Designing a minibinder against an ascorbate-specific PTS EIIA component

The target is the ascorbate-specific PTS system EIIA component from Corynebacterium.

Target sequence: MKFHPDCVAARREAADWEEAIRIVGSLYEEAGIATQEYADAMINGVKEFGPYMVLMPGLAMPHAKSTAGVKRPGTAVVTLSAPVEFGSEANDPVDTLISFAAGDNKGHMKMIQALAATLSDEELIAKIRAATTDKELAAIFDNAADGDDAEGDFEGLQPH

Starting binder: NDESEELREMFREILIFIKSLARSFENLEKINREDLYNFLYYQAYNYIDELVNEEDDDDEEEKEDRKERLLERGKEIIKEEVEKFFERR

None of these binders has been made or assayed, so every structure and every effect on binding is a prediction.

1. The first candidate is N27P/L28V, in the loop after the binder's first helix. N27 rests against target P57, while L28 has no stable contact. The modelled interface improves, and this becomes the current lead. Neither new residue holds on to the target, but binder E26 now meets target P57, and binder S24 gains a hydrogen bond to the target backbone at D121. Proline may help by restricting the loop's shape, though its effect cannot be separated from the valine's.

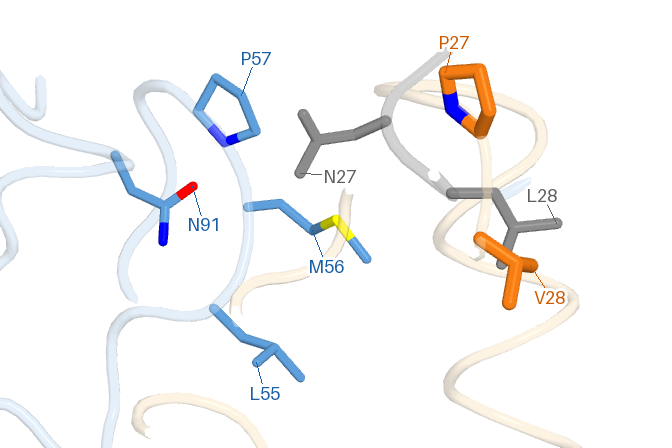
N27P/L28V near target L55, M56, P57 and N91, with old side chains gray, new ones orange and target residues blue. Throughout, dashed lines are the polar contacts of just the one model drawn; a bond that most other predictions lack is treated as absent in the text.

2. Next comes N46I/Y47N, in the second helix, where N46 touches target K65 and Y47 lies against target N105 with a backbone hydrogen bond. The modelled interface is essentially unchanged, and the lead stays. Isoleucine adds target A64, and asparagine keeps both interactions with N105, suggesting that the aromatic ring is dispensable.

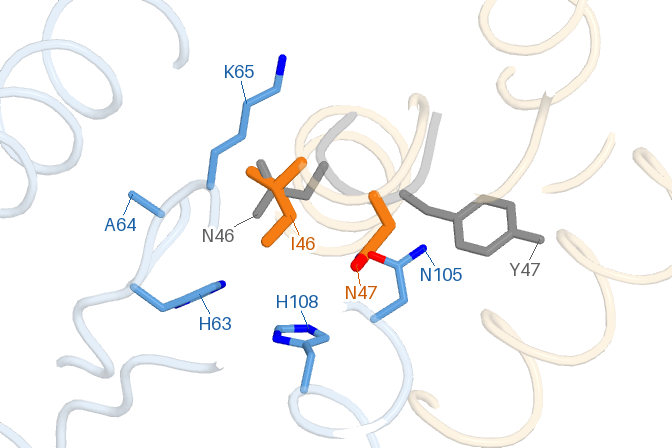
N46I/Y47N beside target A64, K65 and N105.

3. Y47E/E50H changes two second-helix residues that contact target N105, with E50 also reaching target D104. The modelled interface holds level, so neither mutation is kept. E47 turns to target H108, and H50 still touches N105. Both hydrogen bonds to N105 disappear, so they are perhaps of modest value.

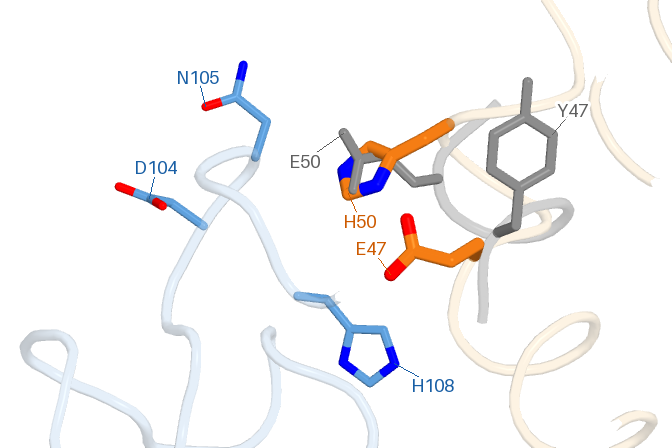
Y47E/E50H with target D104, N105 and H108, the old binder overlaid on the new pose.

4. F17W/F25Y/N32Y alters two first-helix phenylalanines and a loop residue. F17 sits among target M61, I112, L115, A116 and L119, F25 against target M56, P57, L59 and I125, and N32 against target A90. The modelled interface deteriorates. W17 remains well surrounded and Y32 keeps A90, but Y25 retains only M56. Its hydroxyl may suit that nonpolar patch poorly, although the other mutations could contribute.

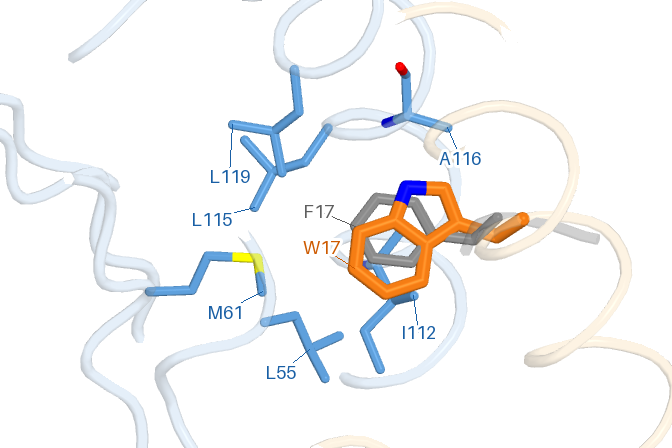
F17W among target L55, M61, I112, L115, A116 and L119.

5. In F17T/S20F/E50Y, the same well-packed F17 changes along with nearby S20, which grazes target A116 and S120, and E50, the partner of target D104 and N105. Again the modelled interface deteriorates. T17 reaches only A116, F20 hardly engages, and Y50 touches N105 without a hydrogen bond. Threonine is plausibly too small to cover the hydrophobic surface under the ring.

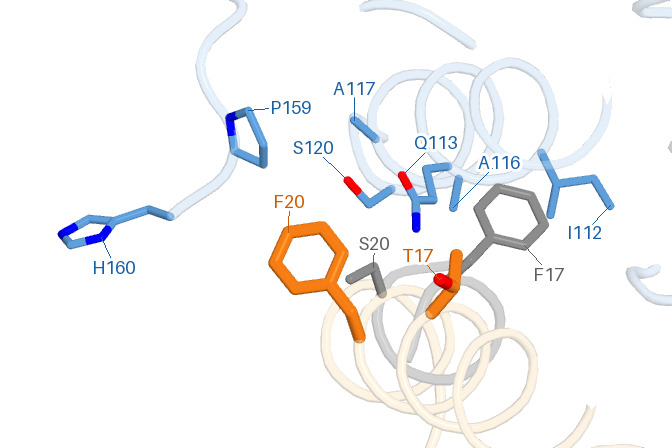
F17T/S20F facing target I112, Q113, A116 and S120.

6. Now consider E13G/D35I. E13, in the first helix, brushes target M109 and Q113, while D35, in the second, hydrogen-bonds to target S88 and N91. With this pair, the modelled interface deteriorates. Isoleucine cannot form those bonds and makes only glancing contacts, and glycine has no lasting contact. Lost polar pairing is a likely cost, and glycine may also loosen the helix.

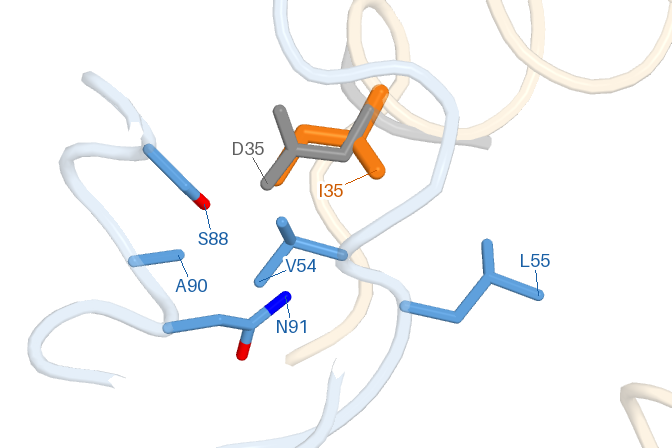
D35I near target V54, L55, S88, A90 and N91.

7. L21M/F25W/Y45M spans both helices. L21 touches target M56 and L119, F25 occupies its patch beside M56, and Y45 lies on target F49. The result is a deterioration of the modelled interface. Each replacement finds a new partner, but W25 gives up target P57 and L59, and binder S24 loses hydrogen bonds to the target backbone at L119 and D121. The larger ring may displace this end of the helix.

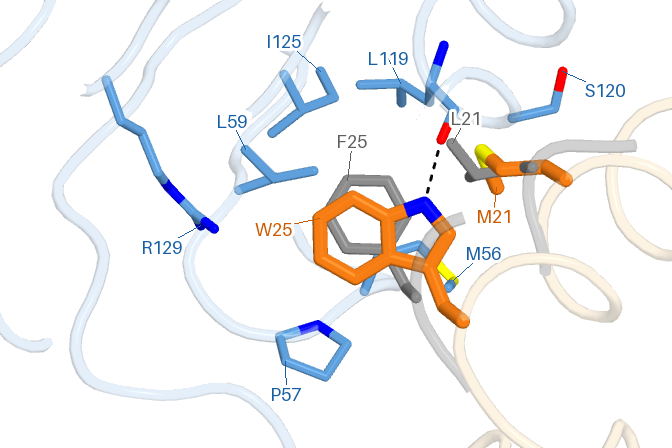
L21M/F25W with target M56, P57, L59, L119 and I125.

8. F25R/Y47H/D49E replaces F25 in its nonpolar patch, Y47 at target N105, and second-helix D49, which skims target K65 and T67. The modelled interface deteriorates as the binder shifts position. H47 hydrogen-bonds to N105, but neither R25 nor E49 finds a stable partner. A charged arginine is probably a poor substitute for a ring lying on hydrophobic side chains.

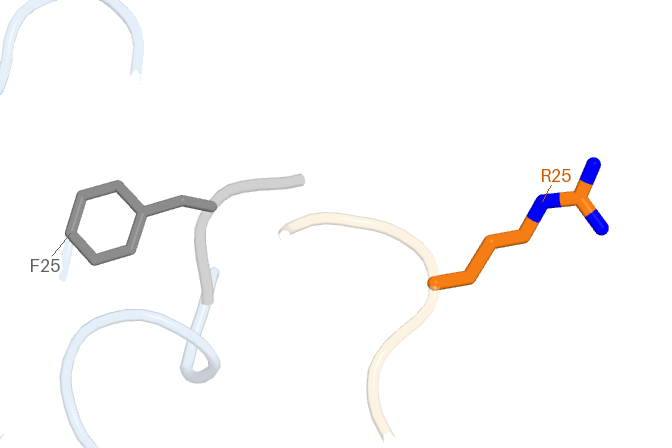
F25R, with the old binder overlaid on the new pose and no target residue near enough to draw.

9. M10F/Y45I changes a residue on each helix, with M10 touching target M109 and Y45 touching target F49. Here the modelled interface deteriorates. Both replacements keep those partners, and little changes elsewhere, so the contacts offer no clear explanation.

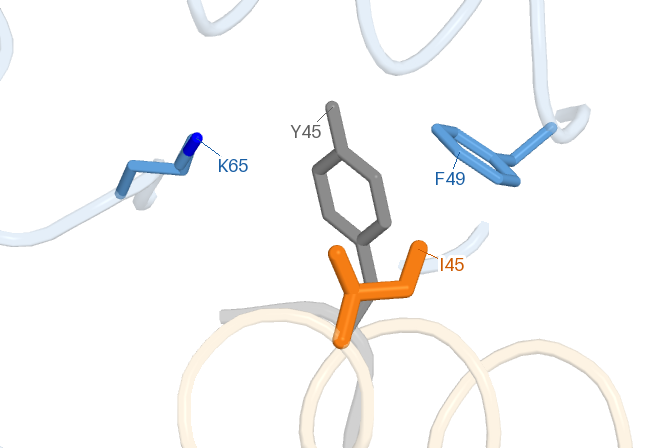
Y45I beside target F49 and K65.

10. I14V/D49E shortens a first-helix side chain on target M109 and lengthens the acid near target K65. The modelled interface stays about the same, and the first candidate remains the current lead. Valine still reaches M109, while glutamate loses contacts that were already faint, which may be why the pair is tolerated.

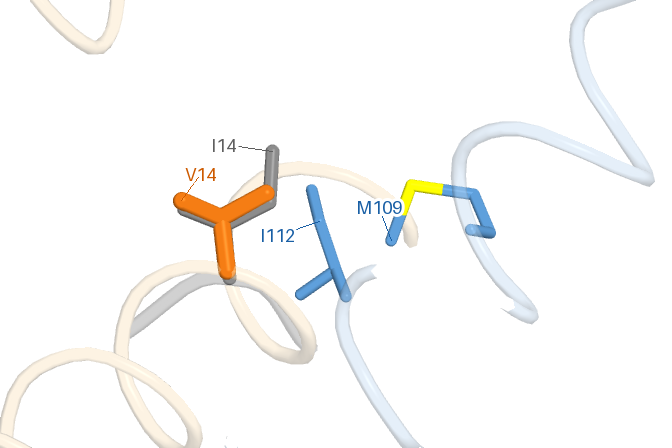
I14V near target M109 and I112.

11. Take S24A/F39L/Q43E. S24 hydrogen-bonds to the target backbone from L119 to E122. On the second helix, F39 sits against target L55 and M61, and Q43 hydrogen-bonds to target H63 and H108. The modelled interface deteriorates. E43 keeps both histidines, but A24 loses the backbone bonds and L39 trades M61 for target Y52. The missing hydroxyl or the missing ring could be responsible.

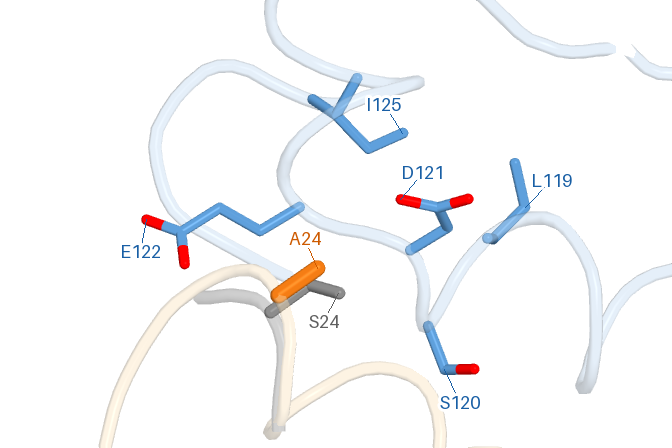
S24A alongside target L119, S120, D121 and E122.

12. I18W/Y41F/E50A involves first-helix I18 on target L55, second-helix Y41 on target F49, and E50 at target D104 and N105. The modelled interface deteriorates sharply. W18 and F41 keep their partners, A50 almost lets go, and binder F17 loses target M61 and L115. Bulky tryptophan may disturb its neighbour's packing while alanine removes a hydrogen bond, but their shares are unresolved.

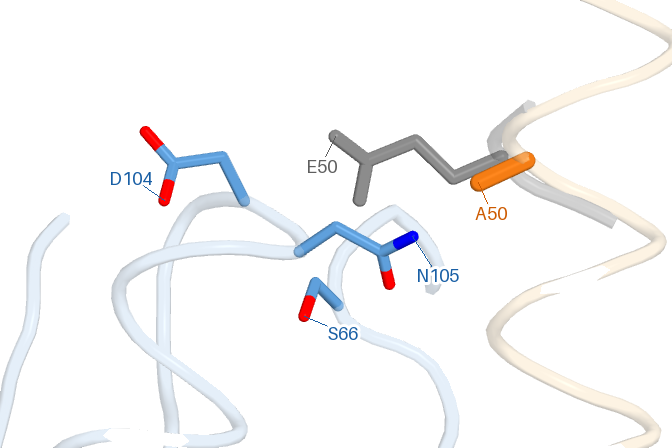
E50A near target S66, D104 and N105.

13. L21W/N38M enlarges L21, which meets target M56 and L119, and replaces second-helix N38, in light contact with target F49 and Y52. Once more the modelled interface deteriorates. Both new side chains touch more of the target, yet binder F17 loses target M61, L115 and L119. The added bulk seems to come at the expense of existing packing.

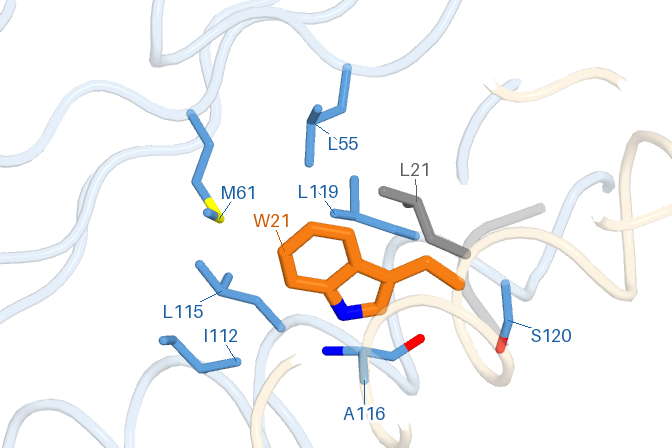
L21W with target L55, M61, L115 and L119.

14. E13K/L21N/Y47R reverses the charge of E13, near target M109 and Q113, puts a polar residue where L21 meets target M56 and L119, and replaces Y47 at target N105. The modelled interface improves, making this the current lead. The binder settles into a different pose, with N21 and F17 on target M109, S24 on target Q113 and F25 on target L55. R47 stays at N105, and K13 has no stable contact. Giving up the leucine may favor this arrangement, though the three mutations arrive together.

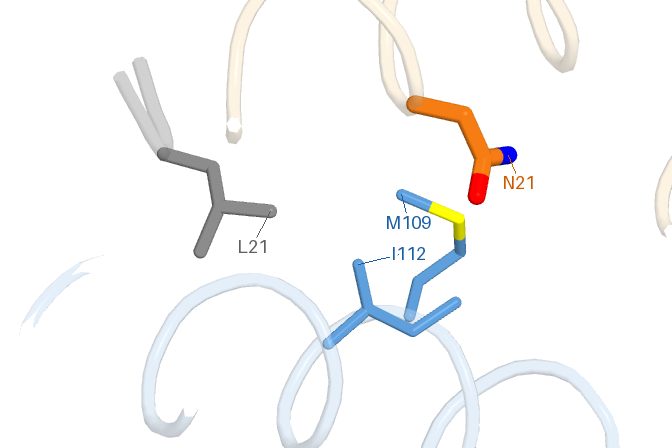
L21N near target M109 and I112, the old binder overlaid on the new pose.

15. On this lead, K30L/Q43E changes loop residue K30, which rests on target P57, and Q43, still bonded to target H63 and H108. The modelled interface deteriorates severely. E43 keeps both bonds, but L30 makes only marginal contact and the binder moves, losing the new contacts of N21, S24 and F25. The long lysine may help to seat the loop.

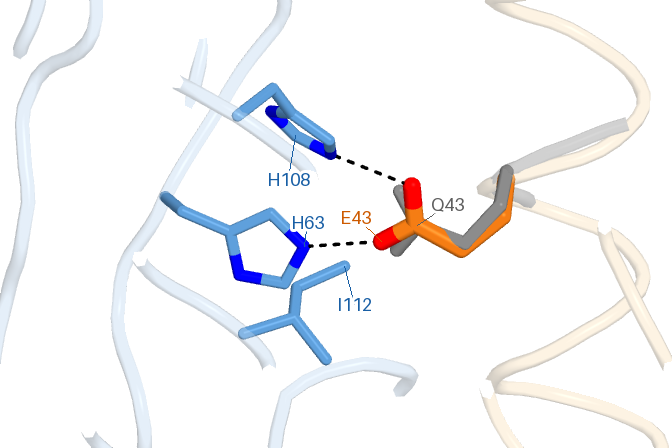
Q43E beside target H63, H108 and I112.

16. S20T/N21L changes adjacent first-helix residues at target M109, which S20 grazes and N21 lies against. A large deterioration of the modelled interface follows. The restored leucine returns to target M56 and L119, T20 meets target A116, and binder F25 leaves target L55 and I112. Leucine appears to draw the helix back toward its earlier position.

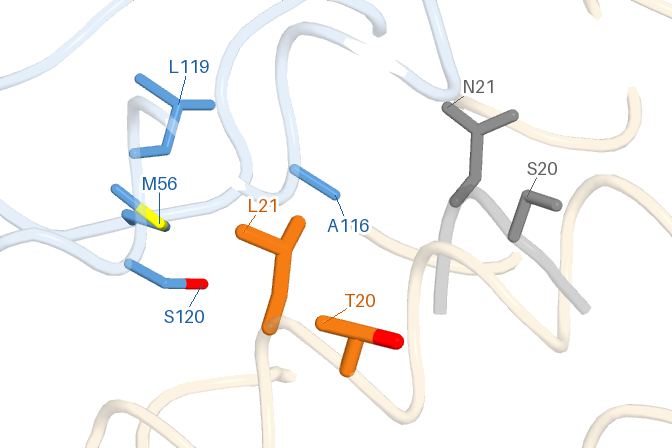
S20T/N21L with target M56, A116, L119 and S120, the old binder overlaid on the new pose.

17. S24A/N32K replaces S24, now against target Q113, and loop residue N32, just within reach of target A90. The modelled interface is little changed, and the lead stands. Both contacts persist. In this pose serine has no hydrogen bonds with the target to lose, which probably explains why alanine is tolerated here.

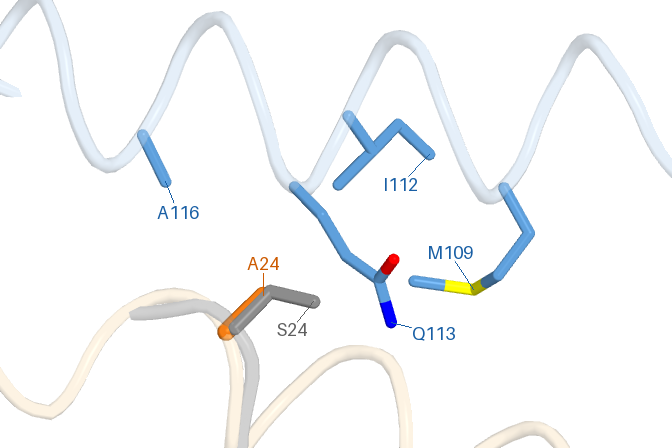
S24A near target M109, I112, Q113 and A116.

18. S20T/S24A/Q43E revisits S20 near target M109, S24 on target Q113, and Q43 at the target's H63 and H108. The modelled interface neither improves nor deteriorates appreciably, so the mutations are not kept. T20 takes over the M109 contact from binder N21, while A24 and E43 retain their partners. Since Q43E and S20T are tolerated here, K30L and N21L are the likelier causes of the losses in candidates 15 and 16.

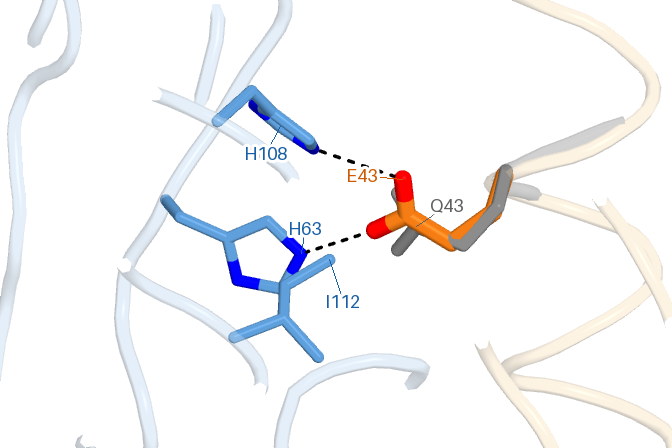
Q43E with target H63, H108 and I112.

The best design overall is candidate 14, which carries E13K/L21N/N27P/L28V/Y47R relative to the start and has a confidently predicted interface.

Final binder: NDESEELREMFRKILIFIKSNARSFEPVEKINREDLYNFLYYQAYNRIDELVNEEDDDDEEEKEDRKERLLERGKEIIKEEVEKFFERR

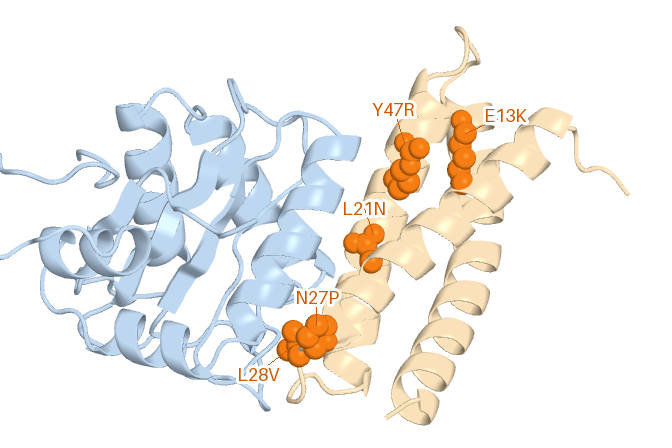
The whole final complex, with the target pale blue, the binder pale orange and side chains that differ from the start as orange spheres.

For this target, the predictions favor a hydrophobic centre flanked by polar partners. Binder F25 and F39 cover target L55 and I112, helped by nonpolar V28 and I31 in the binder's loop, while binder F17 lies on target M109. The binder's aromatic Y41, Y42 and Y45 gather around target F49. Among the polar contacts, binder D35 hydrogen-bonds to target N91, binder D49 forms a salt bridge with target K65, and glutamine or glutamate at binder position 43 pairs with target H63 and H108.

The predictions also favor residues that seem to set the binder's pose: P27 with V28, a small polar asparagine at 21, and lysine at 30 against target P57. In that pose, positions 20 and 24 accept small substitutions. The models disfavor leucine at 21 or 30, extra bulk at 18 or 21, replacing the phenylalanines at 17 and 25, and a nonpolar residue at 35. These cautions are inferred from combined mutations, most of them made in the earlier pose, where gaining contacts at one position often comes with losing them at another.